Scientist: The surface this binder covers is a strip of β-strand rich in hydrophobic side chains, with a helix along one side, loops along the other and several lysines around it. The target is a VRR-NUC domain-containing protein from bacteria, and the binder is a minibinder of three helices. These are the sequences.

Target: MLESKIEAKVTEYAKKQGLLVYKFTSPNNKGVPDRIFIYKGNVFFIEFKSARGRFSKLQKFTIEQIKNNSIAVYTVRNVQHGIRIIKNYVDREKLY

Starting binder: MSLRELNRQFAQALAELARLIKSFARAGLEEVAKKVAKFLLDAFFSFFASSSSSSEEDYEKNMKTLVKAVKELVKKAEKIREERKKKMKQ

Colleague: One caution applies throughout: the structures are computed, and so are the binding effects, judged in silico from how a model rates the interface. Nothing here is measured.

Scientist: Take R4G as the opening step. R4 is on the binder's first helix and packs against target F61. After this replacement, does binding to the target go down?

Colleague: Yes, it goes down in the prediction, by a plain margin. No contact from G4 can be placed with confidence. Glycine has no side chain to lay against F61, which probably explains the loss. The parent keeps R4.

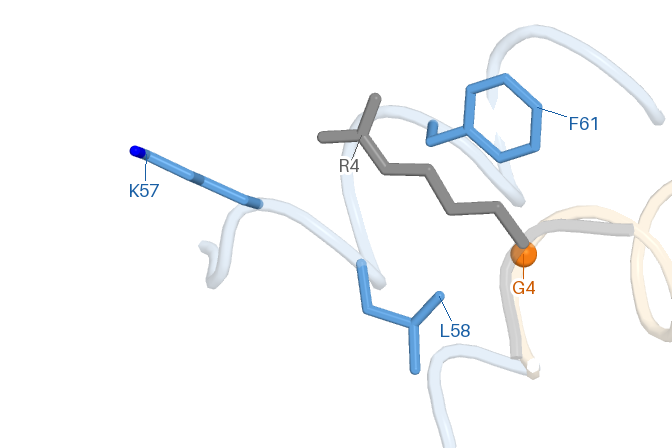
Close-up of R4G, with the old side chain in gray, the new residue in orange and target residues K57, L58 and F61 in blue. Dashes in these pictures mark polar contacts in a single prediction; a bond that most other predictions lack is treated as absent in the text.

Scientist: Next come F44I and M63A together. F44, on the second helix, packs on target F24, while M63, on the third, only grazes target V32. Can you tell me whether the pair improves affinity?

Colleague: No, predicted affinity drops a long way. The model gives no reliable placement for I44 or A63, so the contacts don't explain the fall, and the two replacements can't be separated. Neither is kept.

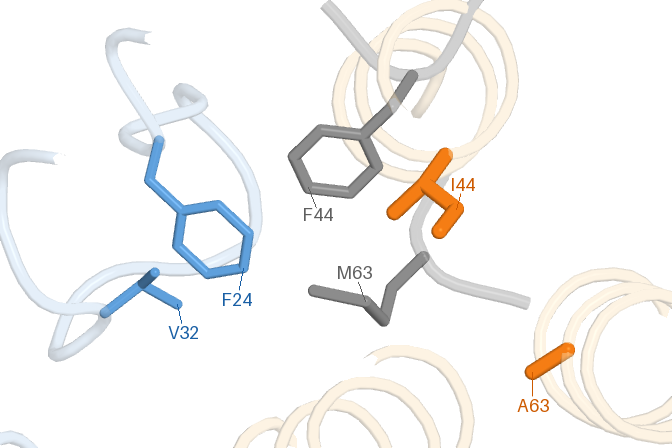
Close-up of F44I and M63A, with target residues F24 and V32.

Scientist: F45V is alone in its step. F45 is on the second helix, against target Y22 and K23. Does the variant show enhanced affinity over the parent?

Colleague: No, it is expected to be greatly diminished. V45 has no contacts that can be trusted. Valine is much shorter than phenylalanine, so it may not reach the target surface. F45 stays.

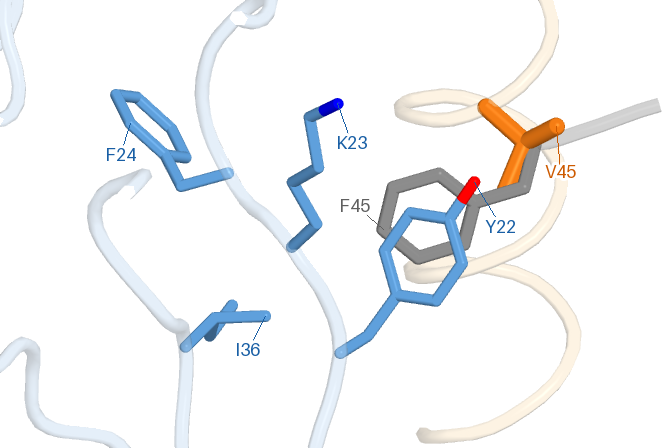
Close-up of F45V, with target residues Y22, K23, F24 and I36.

Scientist: Back to position 4, with R4Y. The arginine there rests on target F61. Is this variant an improvement over the parent?

Colleague: Yes, a plain improvement by prediction. Y4 packs on both L58 and F61 of the target. An aromatic ring probably suits this hydrophobic spot better than a charged chain. Y4 is carried forward in the new parent.

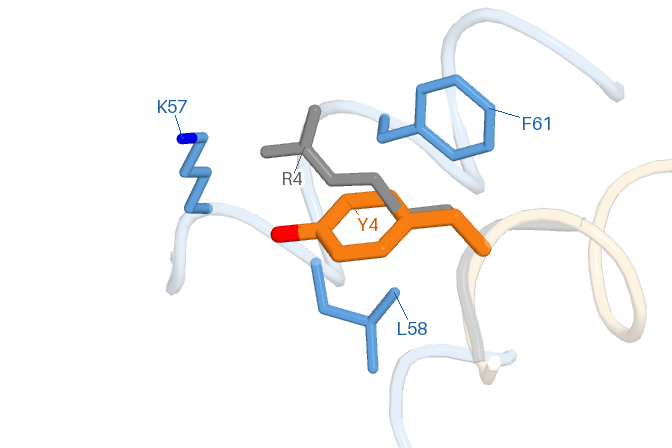
Close-up of R4Y, with target residues K57, L58 and F61.

Scientist: Now three replacements on the second helix: E30A, L41I and F48Y. E30 packs on target K40. L41 lies among target Y22, F24, I36 and I38. F48 makes a hydrogen bond to target S26 through its own backbone. Would they make the binder better?

Colleague: Probably not; the trio is predicted to be plainly worse. A30 has no steady contact, I41 keeps its neighbors except F24, and Y48 packs on S26. The binder's R26 gains a salt bridge with target E93, without rescuing the design. Losing a negative charge beside K40 may contribute, but the three aren't separated. The parent stands.

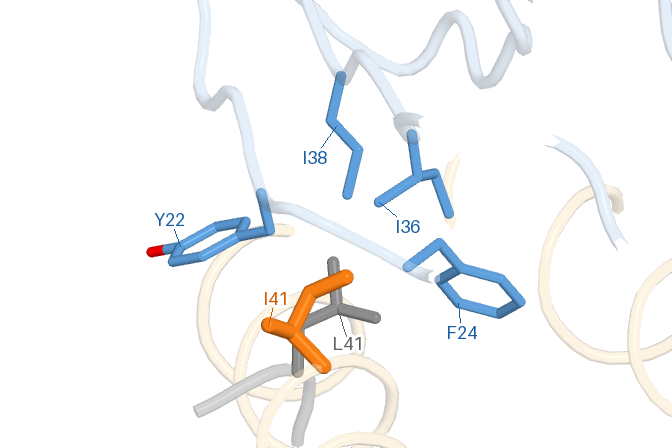
Close-up of L41I, with target residues Y22, F24, I36 and I38.

Scientist: A18H puts a larger residue on the first helix, where A18 packs on target V43 and I71. Does binding go down with it?

Colleague: Yes, it goes down, and the predicted fall is large. H18 can't be placed reliably. Histidine is bulkier and more polar than alanine, a likely mismatch beside V43 and I71. A18 remains.

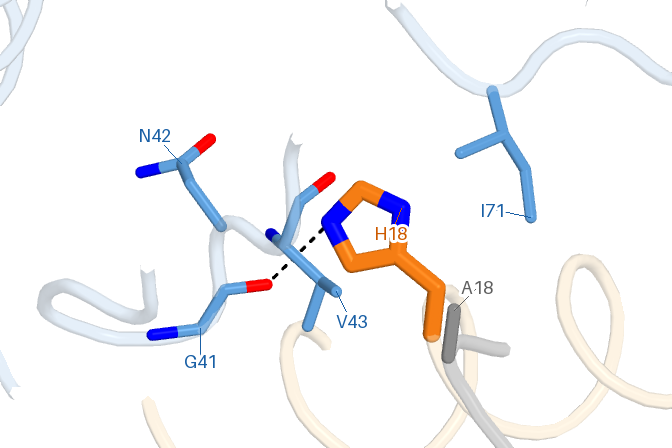
Close-up of A18H, with target residues G41, N42, V43 and I71.

Scientist: And F10A? F10 is also on the first helix, packed on target F24 and V32. I'd like to know whether affinity improves.

Colleague: No, the model has affinity dropping sharply. A10 holds no steady contact. The binder's L14 now reaches F24, but its K22 loses a hydrogen bond to target N42 and its L41 loses I38. The missing bulk of the phenylalanine is the likely cause. F10 stays.

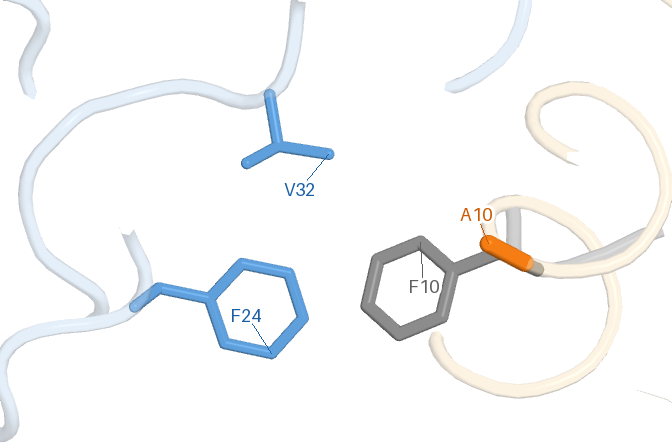
Close-up of F10A, with target residues F24 and V32.

Scientist: The next step combines L14W, L41I and M63L. L14 packs on target F45 and I71, L41 on target Y22, F24, I36 and I38, and M63 lightly brushes target V32. Does this variant show enhanced affinity?

Colleague: No, it is predicted to be far weaker than the parent. None of the three new residues has a dependable position. Tryptophan is much larger than leucine and may not fit, but nothing isolates it from the other two. All three are dropped.

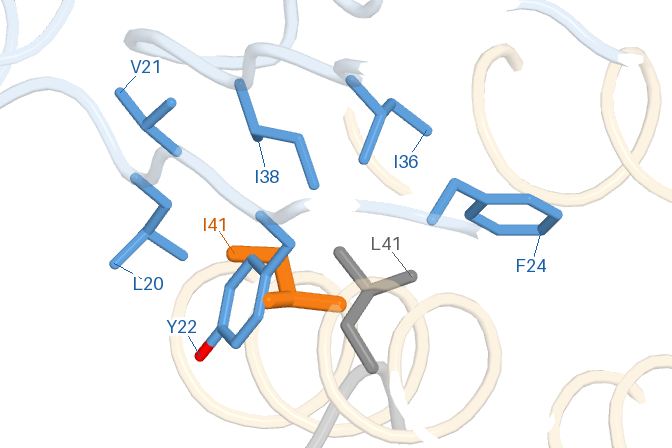
Close-up of L41I, the variant laid onto the earlier design's pose, with target residues L20, V21, Y22, F24, I36 and I38.

Scientist: Consider L41N with D42E. L41 has the same four target neighbors, and D42 both hydrogen-bonds to target Y22 and packs on it. Is that an improvement?

Colleague: No, it's a long step backward in the prediction. Neither N41 nor E42 has a contact worth trusting. A polar asparagine among Y22, F24, I36 and I38 is a plausible culprit, though D42E came with it. The parent is unchanged.

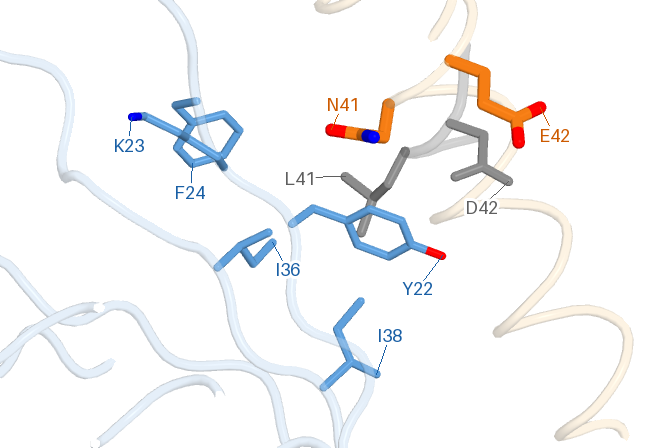
Close-up of L41N and D42E, with target residues Y22, K23, F24, I36 and I38.

Scientist: Then E30R, S54P and Y59H. E30 packs on target K40, S54 hydrogen-bonds to target K30 through its own backbone, and Y59 packs on target N28, N29 and K30. Would these make the binder better?

Colleague: Probably not; it looks plainly worse. R30 gains a salt bridge with target E93 but also sits near K40, and those like charges may repel. P54 packs on N28 in place of the bond to K30. H59 keeps N28, adding a hydrogen bond to its backbone, but loses N29 and K30. The binder's K22 also lets go of target G41 and N42. Nothing from this step is kept.

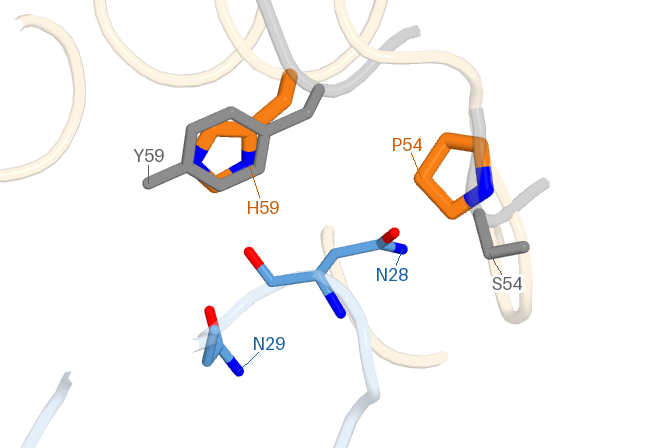
Close-up of Y59H and S54P, the old binder laid onto the new pose, with target residues N28 and N29.

Scientist: Y4I and F10Y change two aromatic residues on the first helix. Y4 packs on target L58 and F61, F10 on target F24 and V32. Does binding go down?

Colleague: Yes, a large drop is predicted. Neither new side chain settles into a reliable position. The hydroxyl that tyrosine brings toward F24 and V32 may be unwelcome, but Y4I could equally be at fault. Y4 and F10 both stay.

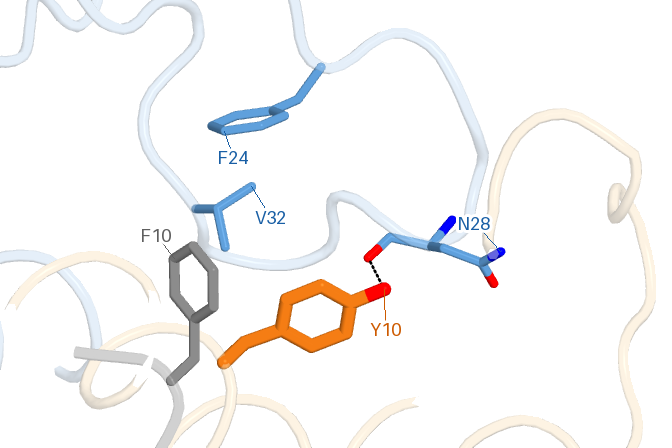
Close-up of F10Y, with target residues F24, N28 and V32.

Scientist: Next, K22R with F45K. K22 packs on target G41 and hydrogen-bonds to target N42; F45 packs on target Y22, K23 and F24. Does the pair improve affinity?

Colleague: Yes, predicted affinity improves by a plain margin. R22 forms a salt bridge with target E93, hydrogen-bonds to the backbone of K40, and packs on G41 and N42. K45 has only a faint touch on F24. The new salt bridge is a reasonable explanation, though F45K isn't tested apart from it. Both replacements enter the parent.

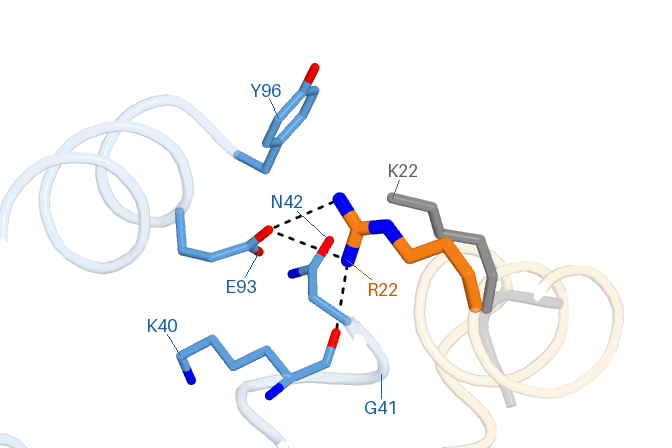
Close-up of K22R, with target residues K40, G41, N42, E93 and Y96.

Scientist: With that parent, A18H can be asked about again. A18 still packs on target V43 and I71. Does the variant show enhanced affinity now?

Colleague: No, it is predicted to be diminished, plainly but less severely than before. H18 now has a clear position: it packs on V43 and I71 and hydrogen-bonds to the backbone of G41 and V43. Meanwhile, the binder's R22 loses its bond to the K40 backbone and its packing on N42. The bulkier histidine may disturb those neighboring contacts. A18 is retained.

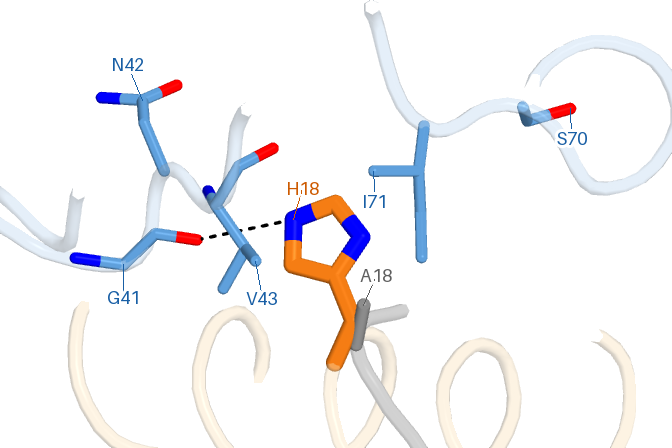
Close-up of A18H in the newer parent, with target residues G41, N42, V43, S70 and I71.

Scientist: F48N swaps an aromatic residue for a polar one near the end of the second helix. F48 packs on target F24, S26, N29, V32 and D34. Is it an improvement?

Colleague: Yes, a plain one by prediction. N48 hydrogen-bonds to target Y22 and T25 and to the backbone of T25 and S26, while still packing on Y22 and F24. A polar amide probably suits this loop edge better than a phenyl ring. The binder's N7 does lose its bond to the K30 backbone. N48 joins the parent.

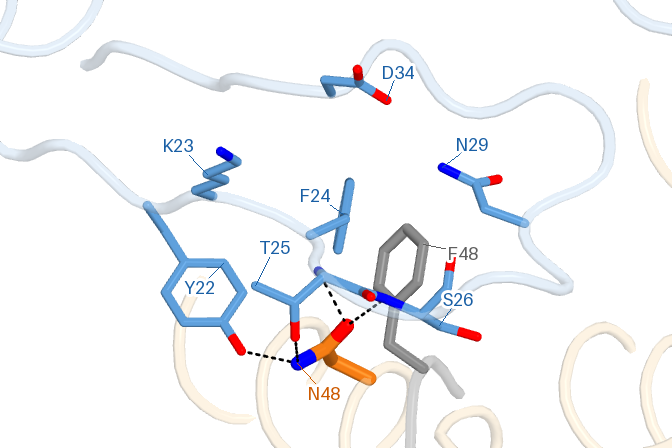
Close-up of F48N, with target residues Y22, K23, F24, T25, S26, N29 and D34.

Scientist: F44I returns, this time with A49K. F44 packs on target Y22, F24 and I36, and A49 touches nothing steadily. Would the pair make the binder better?

Colleague: Probably not; it looks far worse. The model can't settle I44 or K49, so there are no contacts to explain the result or to divide the blame. F44 and A49 stay.

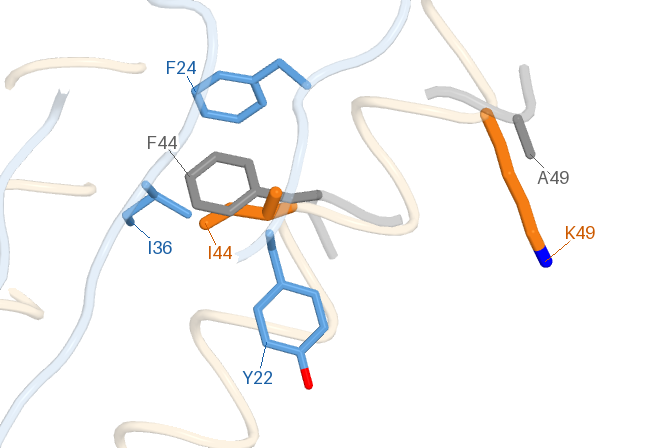
Close-up of F44I and A49K, with target residues Y22, F24 and I36.

Scientist: What about F44I with R8S and E60K? F44 has the same three target neighbors, R8 packs on target F61 and Q65, and E60 has no steady contact. Does binding go down?

Colleague: No, it goes up instead, plainly, in the prediction. I44 keeps Y22, F24 and I36. S8 keeps F61 and Q65 and adds a hydrogen bond to Q65. K60 still touches nothing steadily. Isoleucine is hydrophobic enough to hold that patch, which may be why it is tolerated here, but the gain belongs to the trio. All three are carried forward.

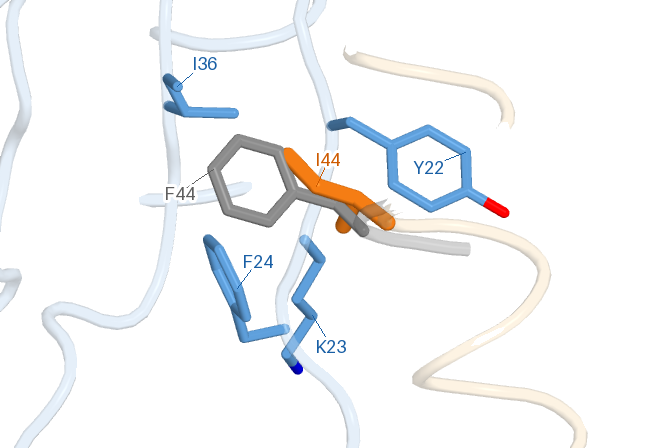
Close-up of F44I, with target residues Y22, K23, F24 and I36.

Scientist: So which design finishes best?

Colleague: This last parent, with R4Y, R8S, K22R, F44I, F45K, F48N and E60K. It is predicted to bind far better than the starting design.

Final binder: MSLYELNSQFAQALAELARLIRSFARAGLEEVAKKVAKFLLDAIKSFNASSSSSSEEDYKKNMKTLVKAVKELVKKAEKIREERKKKMKQ

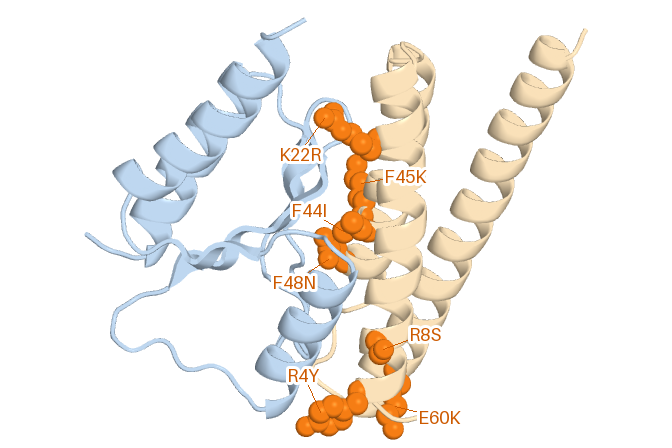
The whole final complex, target in pale blue and binder in pale orange, with the side chains that differ from the start as orange spheres.

Scientist: What, then, does this target want from a binder?

Colleague: The predictions favor hydrophobic side chains over the strands. Keep phenylalanine at 10, facing F24 and V32: alanine fails alone, and tyrosine fails in company. Keep leucine at 41, since isoleucine and asparagine appear only in losing combinations. Position 44 needs a hydrophobic residue, but isoleucine loses in two combinations and wins in another, so its partners or the parent matter.

On the first helix, position 4 favors tyrosine against L58 and F61; glycine is worse, and isoleucine is doubtful. Position 18 should stay small, as histidine loses in both parents, even with good hydrogen bonds.

Near the edges, polarity and charge can help. Asparagine at 48 suits the loop around T25, and arginine at 22 can pair with E93. Avoid valine at 45; lysine is accepted there, at least beside R22. At 30, near K40, both alanine and arginine sit in losing groups, so glutamate is the safer choice.